Client: The target is acyl-homoserine-lactone synthase: MNIIAGFQNNFSEGLYTKFKSYRYRVFVEYLGWELNCPNNEETRIQFDKVDTAYVVAQDRESNIIGCARLLPTTQPYLLGEIFPQLLNGMPIPCSPEIWELSRFSAVDFSKPPSSSSQAVSSPISIAILQEAINFAREQGAKQLITTSPLGVERLLRAAGFRAHRAGPPMMIDGYSMFACLIDV

The starting nanobody, numbered sequentially along its chain, is: QVQLQESGGGLVQPGGSLRLSCAASGGTSDTYRLSWVRQAPGEGREWVSSISARSGKTFYADSVKGRFTIARDNVKNTLYLLMDSLKSDDTAVYYCAKLEAWGEFVLALHWGQGTQVTVSS

Structure prediction before any mutation:
Amino acid sequence: MNIIAGFQNNFSEGLYTKFKSYRYRVFVEYLGWELNCPNNEETRIQFDKVDTAYVVAQDRESNIIGCARLLPTTQPYLLGEIFPQLLNGMPIPCSPEIWELSRFSAVDFSKPPSSSSQAVSSPISIAILQEAINFAREQGAKQLITTSPLGVERLLRAAGFRAHRAGPPMMIDGYSMFACLIDV
Amino acid sequence: QVQLQESGGGLVQPGGSLRLSCAASGGTSDTYRLSWVRQAPGEGREWVSSISARSGKTFYADSVKGRFTIARDNVKNTLYLLMDSLKSDDTAVYYCAKLEAWGEFVLALHWGQGTQVTVSS
Repeated sequence: MNIIAGFQNNFSEGLYTKFKSYRYRVFVEYLGWELNCPNNEETRIQFDKVDTAYVVAQDRESNIIGCARLLPTTQPYLLGEIFPQLLNGMPIPCSPEIWELSRFSAVDFSKPPSSSSQAVSSPISIAILQEAINFAREQGAKQLITTSPLGVERLLRAAGFRAHRAGPPMMIDGYSMFACLIDV
Repeated sequence: QVQLQESGGGLVQPGGSLRLSCAASGGTSDTYRLSWVRQAPGEGREWVSSISARSGKTFYADSVKGRFTIARDNVKNTLYLLMDSLKSDDTAVYYCAKLEAWGEFVLALHWGQGTQVTVSS
């Protein structure tokens, strides 16, 4: 398994194209739309900018088996633009020391049918999270912020990551969700 | 635990029709998507169609638009795929798939065992 983190221009064109296809497959094809947004799920929100960083995981055969997106909170980001209610009226983070983690996937489409693992503790998930943390630290971040369902915070802690709530839970699309901070 | 069971496959002539069913069980929360995916011999898995759990919106691969119809019975928790105007290129194992997505985290993909569709003259 090989994991690379960087900005778009740090990826070869071939790798970036494979990654975009993987992300499209996960979030558009299998989810049926780009992402479940509580306000209007068909609205295009462009977060793929020059300042956007990505984590990409590959198997031995160079197939993409996971990804994540990292956004500086000094620019528009998903939680700040789409889910500010999760901060419960607190100021929206805007700091070079906080980056947003989003569009996280640890799905390996080559795996046999009937796998039912839901844990963030999977080897792929842990490796992607650790690489995201390492990259963010190199950028000067002290924390990652993300939108997380209630159970993912506990799984992050069980996997050895330090995670904290940034606001109270709220129901979004049938899930109890938090703004979650992960120490870098 | 999510369990998915496909049925309704078979042998059919070109131009024929089939209806696939997927019985879903074991779901405990609102899961985002039930989808149909197919795999032809010697090929990778190809996404065919999805239906949104929340809005009921349907989505189709270009290769099947106008020929296939996806539907969901929320009471029976059953996903259907009505396939019309079948072609030899539609020959594949068809899987019902469920992608578990929680906020910005996609952690697991569940598959059924598949049902064979064979289109031959």

Consultant: Every structure and outcome here is a computational prediction, not a measurement.

Client: What does the first trial, V106F in the binder's CDR3, do?

Consultant: It is predicted to impair binding. Val106 sits against target Val26, Phe27 and Ser105, while its backbone pairs with target Phe104 and Ala106. The variant cannot be placed reliably, but a ring may be too bulky here.

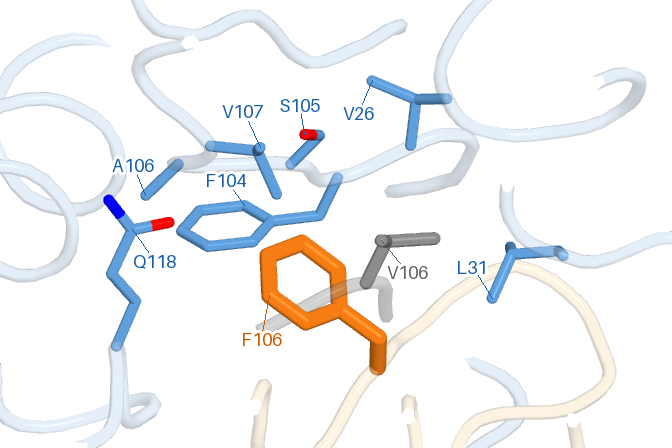
V106F near target Val26 and Phe104, with the old side chain gray, the new one orange and target residues blue. Only one of the repeated predictions is pictured each time, with dashes for its possible hydrogen bonds; the description keeps to bonds found in a majority of the models.

Client: What about S50Y in CDR2 with G103Y in CDR3?

Consultant: Predicted affinity decreases. Ser50 hydrogen-bonds to the backbone of target Glu29, and Gly103 grazes target Pro149 and Met177. Either tyrosine might crowd the interface, though the resulting arrangement is uncertain.

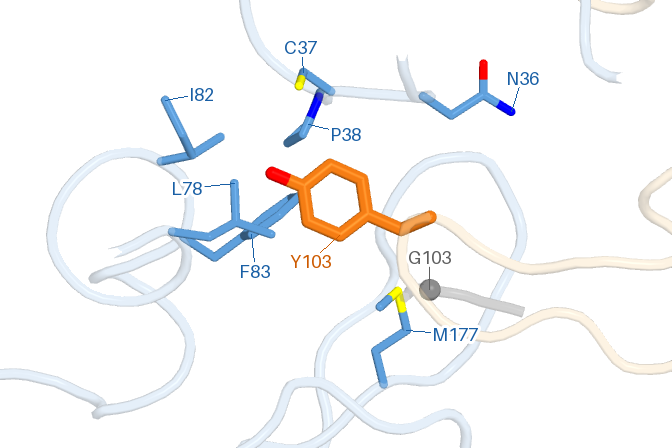
G103Y, overlaid on the earlier design's pose, near target Leu78, Ile82 and Met177.

Client: And D30W in CDR1 with E100N in CDR3?

Consultant: The pair is expected to reduce affinity. Asp30 only brushes target Tyr175, Glu100 has no lasting target contact, and the variant lacks a dependable pose, so the contacts leave this unexplained.

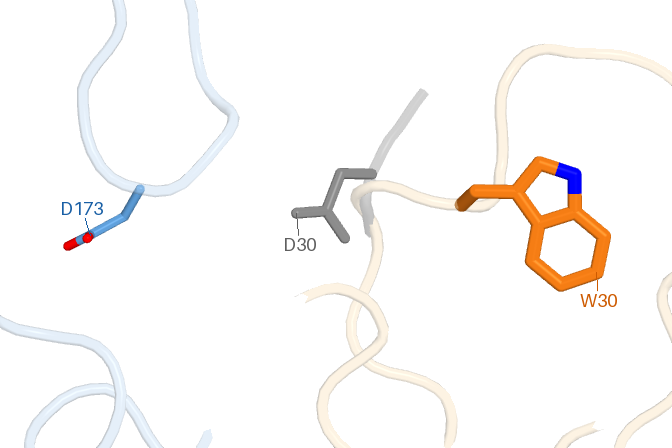
D30W beside target Asp173.

Client: How does L107S in CDR3 fare?

Consultant: It is predicted to diminish binding. Leu107 rests on target Phe104, and a small polar serine probably gives up that hydrophobic packing, although its placement is unresolved.

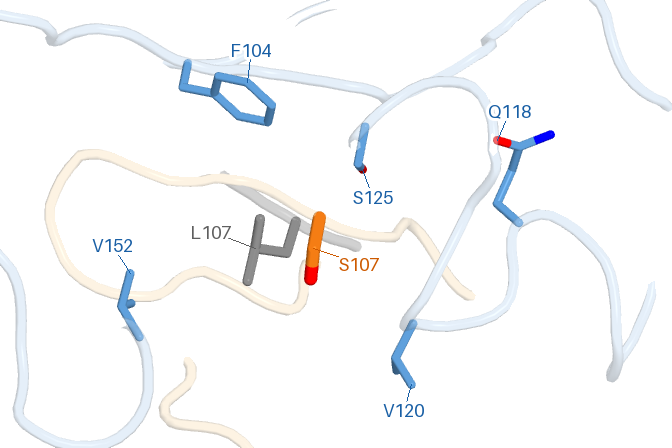
L107S near target Phe104 and Val120.

Client: What happens with V106I?

Consultant: Predicted affinity falls, so the start remains the running best. No trustworthy pose emerges, but the space beside target Val26 and Phe27 may not take even one extra carbon.

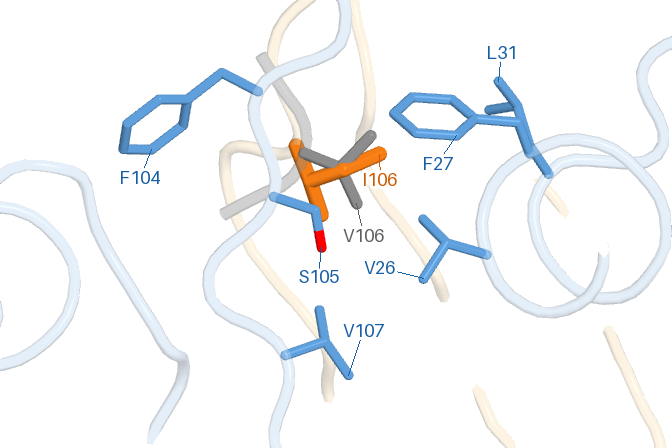
V106I near target Val26, Phe27 and Ser105.

Client: And T31D in CDR1?

Consultant: This mutation is predicted to improve binding and joins the running best. Thr31 hardly reaches target Tyr175, whereas aspartate packs against it and forms a hydrogen bond, plausibly because a carboxylate suits the tyrosine hydroxyl. Elsewhere, binder Arg45 loses a backbone hydrogen bond to target Arg25.

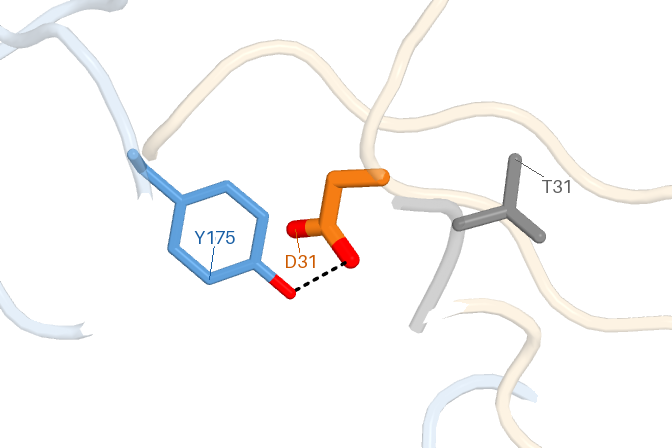
T31D beside target Tyr175.

Client: What does W102Y in CDR3 do?

Consultant: It is expected to reduce affinity. Trp102 touches target Pro149 and Val152, while tyrosine keeps only Val152. In this background, the smaller ring seems to cover less of that hydrophobic patch.

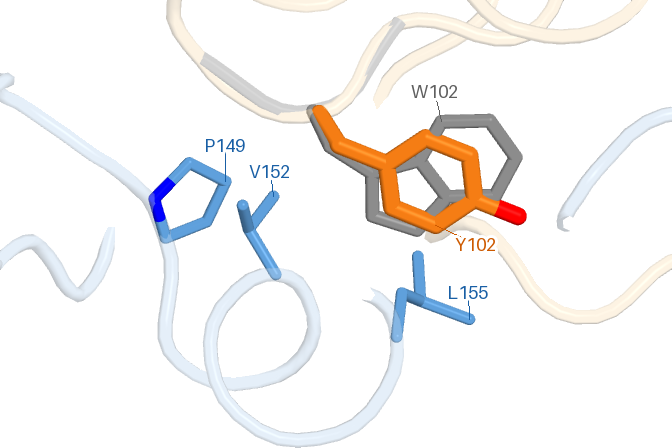
W102Y near target Pro149, Val152 and Leu155.

Client: How about V106T?

Consultant: Predicted affinity drops sharply, and the binding mode becomes uncertain. Threonine resembles valine in shape but swaps a methyl for a hydroxyl, probably a poor match for nonpolar target Val26 and Phe27. Both size and polarity appear to matter here.

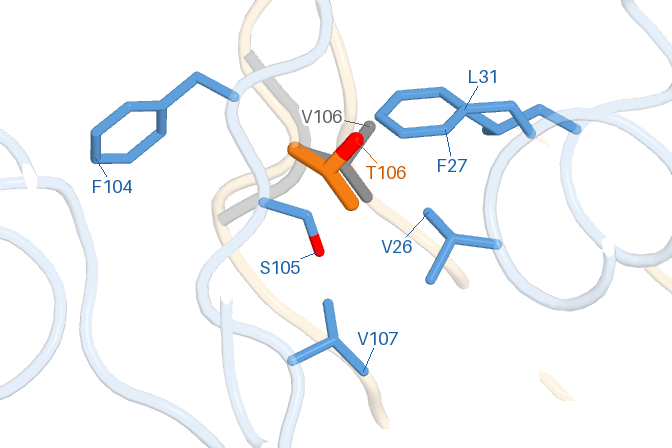
V106T near target Val26, Phe27 and Leu31.

Client: What of R33H in CDR1 together with L107I?

Consultant: They are predicted to impair binding. His33 keeps arginine's packing and hydrogen bond with target Leu31 but loses target Tyr30. Ile107 retains target Val120 and pairs with the backbone of target Ala119, yet leaves target Phe104. Despite some new packing nearby, binder Val106 also loses its backbone bond to target Ala106. Neither mutation can be blamed alone.

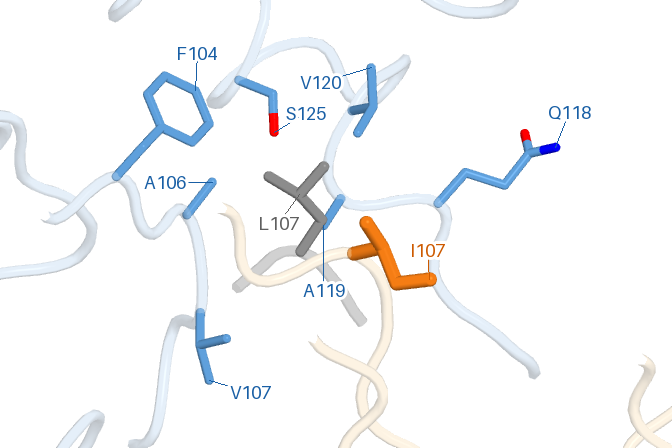
L107I near target Phe104, Ala119 and Val120.

Client: And A101V in CDR3?

Consultant: Predicted affinity increases, and the mutation is carried forward. Alanine only skims target Leu31, while valine packs against it, likely filling a small hydrophobic gap.

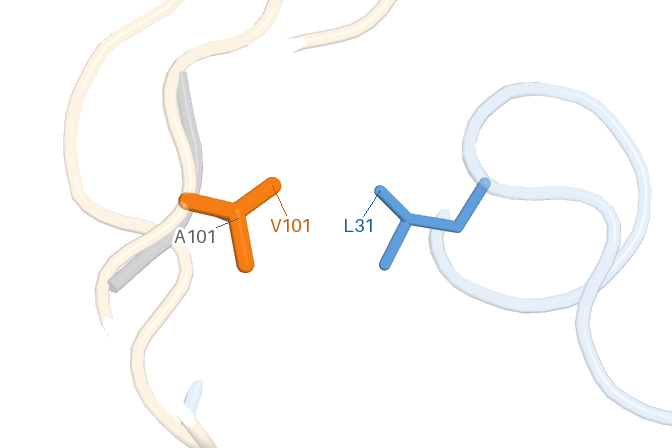
A101V beside target Leu31.

Client: What comes of H110G in CDR3?

Consultant: It is predicted to diminish binding greatly. His110 lies against target Ser117, and glycine makes no stable contact. That loss seems small for such an effect, so added loop flexibility may contribute.

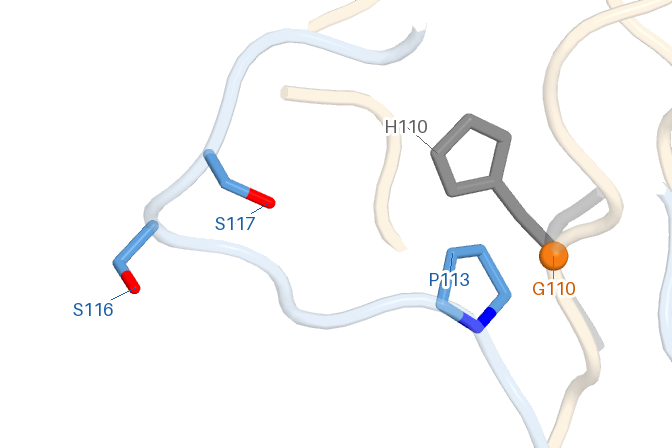
H110G near target Pro113, Ser116 and Ser117.

Client: How does V101I compare?

Consultant: Predicted affinity is about the same, so valine stays. Both side chains pack against target Leu31, and the extra carbon brings no evident benefit, even though binder Leu109 gains contact with target Tyr30.

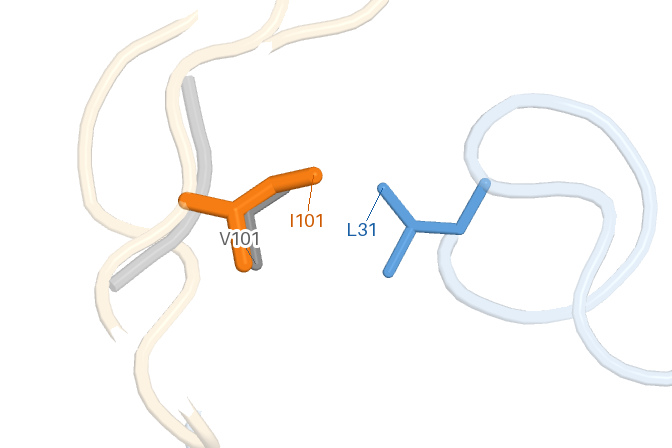
V101I beside target Leu31.

Client: What about R33A combined with W102Y?

Consultant: The combination is expected to enhance affinity, and both enter the running best. Ala33 still touches target Leu31 but gives up the hydrogen bond to its backbone and the contact with target Tyr30. Tyr102 covers target Val120, Pro149 and Val152, as tryptophan does. Binder Val101 now reaches target Trp33, and binder Leu109 gains a backbone bond with target Gln118.

Removing arginine's bulk may let CDR3 settle better. However, R33A is never tested alone, and the unfavorable W102Y trial precedes A101V, so the credit belongs to the pair.

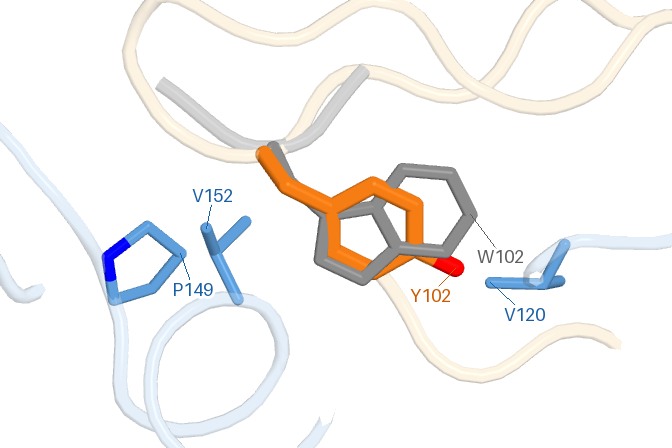
W102Y near target Val120, Pro149 and Val152.

Client: And F105Y in CDR3?

Consultant: Predicted affinity decreases. Phe105 nestles among target Leu101, Phe104, Thr146 and Val152. Tyrosine adds a hydrogen bond to Thr146 but loses Val152, and the binder's backbone bond to target Gln118 disappears. The new bond probably fails to repay burying a hydroxyl in a mostly nonpolar pocket.

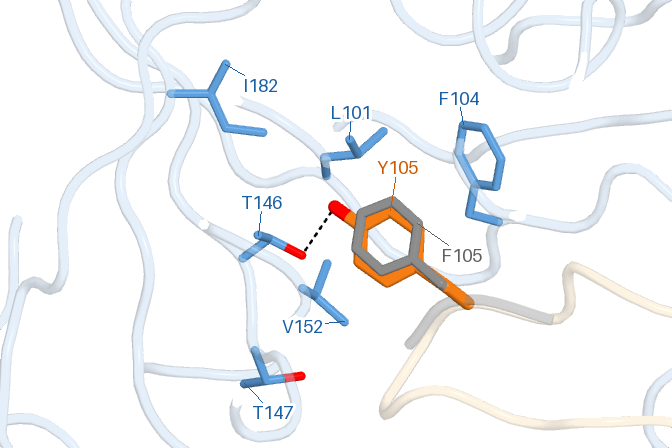
F105Y among target Leu101, Phe104, Thr146 and Val152.

Client: What does E104Q in CDR3 change?

Consultant: Predicted binding is essentially unchanged, and glutamate stays. Glutamine replaces the salt bridge to target Arg103 with a hydrogen bond, preserving the bonds to the target backbone and the packing against target Leu78 and Ser102. Hydrogen bonds to target Ser117 and Gln118 are lost elsewhere. The charge itself appears dispensable.

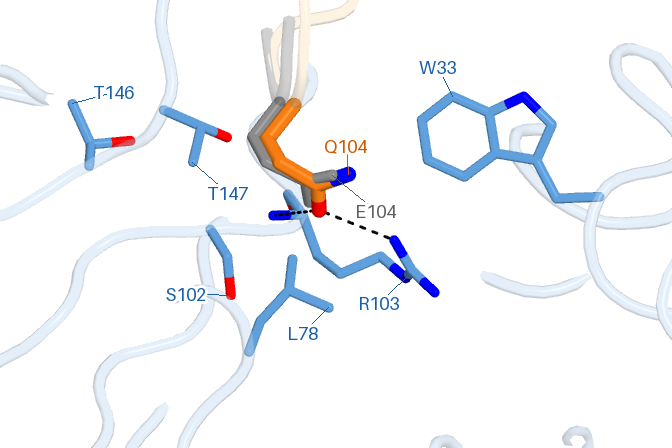
E104Q near target Leu78, Ser102 and Arg103.

Client: And E104D with F105M?

Consultant: This trial is predicted to impair binding. Asp104 keeps the salt bridge but no longer reaches target Leu78, and Met105 retains only target Phe104 of the ring's partners. Contacts with target Leu35 and Gln118 also go. Poorer packing at either position could be responsible.

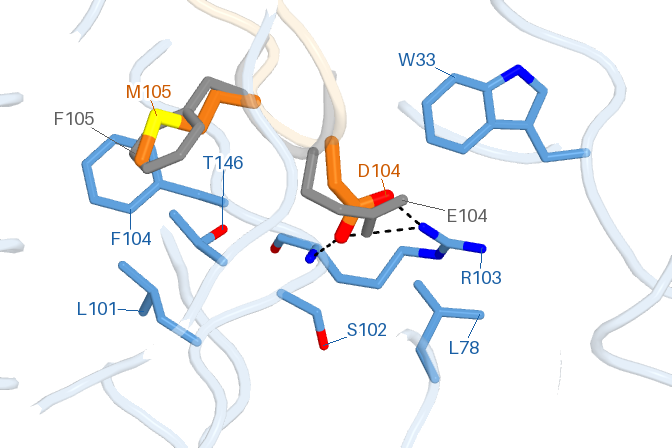
E104D and F105M near target Leu78, Arg103 and Phe104.

Client: How does R54Y in CDR2 do?

Consultant: It is expected to reduce affinity. Arg54 lies against target Asp173 and Tyr175. Tyrosine keeps Asp173 and hydrogen-bonds to its backbone but loses Tyr175. A long, positive side chain may better suit this acidic and aromatic pair.

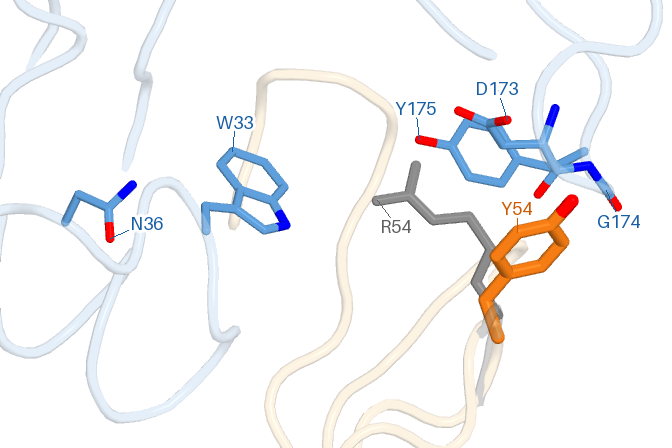
R54Y near target Asp173 and Tyr175.

Client: What about F59T in CDR2 with L109F in CDR3?

Consultant: Predicted affinity holds roughly level, so neither is kept. Thr59 trades packing against target Gly32 and Leu35 for a hydrogen bond to the backbone of target Glu29. The binder's new Phe109 adds target Tyr30 but loses the backbone bond to target Gln118. These and other shifts may offset one another.

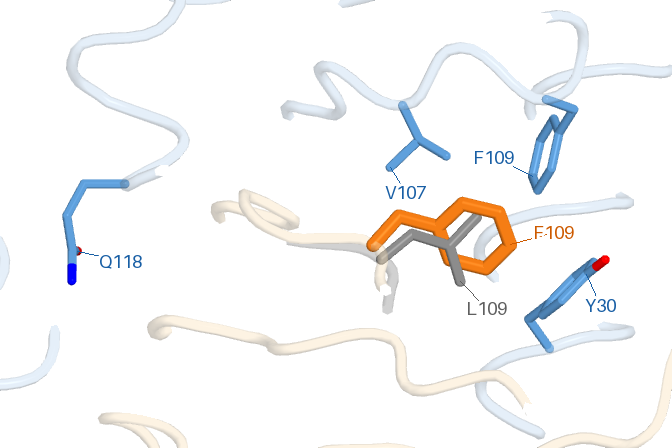
L109F near target Tyr30, Val107, Phe109 and Gln118.

Client: Which design is best overall?

Consultant: The one carrying T31D, R33A, A101V and W102Y, which is predicted to bind far better than the start, with a confidently modelled interface: QVQLQESGGGLVQPGGSLRLSCAASGGTSDDYALSWVRQAPGEGREWVSSISARSGKTFYADSVKGRFTIARDNVKNTLYLLMDSLKSDDTAVYYCAKLEVYGEFVLALHWGQGTQVTVSS

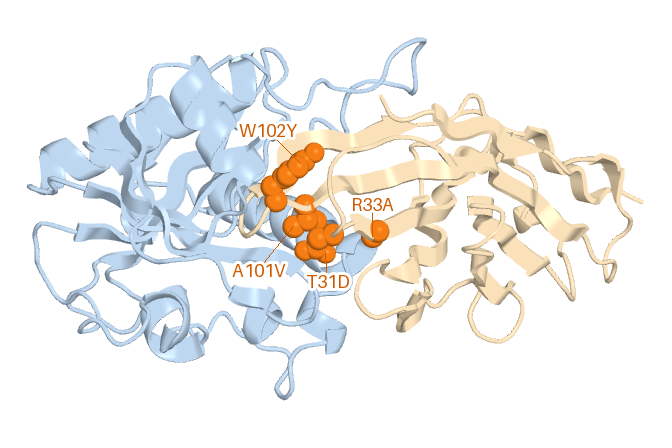
The whole final complex, with the target pale blue, the binder pale orange and side chains that differ from the start as orange spheres.

Client: What does this target want from a binder?

Consultant: The predictions favor a largely hydrophobic CDR3 whose backbone pairs with target Phe104 and Ala106. On the binder, that means glutamate or glutamine at 104, phenylalanine at 105, valine at 106 and leucine at 107. Valine or isoleucine at 101 covers target Leu31, and histidine at 110 meets target Ser117. Tyrosine at 102 is favored alongside alanine at 33.

Around that core, binder Asp31 and Arg54 suit the patch at target Asp173 and Tyr175. Binder Trp47 and Ser50 engage target Glu29 and Tyr30, while binder Arg45 and Trp111 rest against target Pro113.

The predictions argue most strongly against polar threonine at binder position 106 and glycine at 110. They also disfavor extra bulk at 106, serine at 107, and tyrosine at 54 or 105, where a new hydrogen bond comes at the cost of existing packing.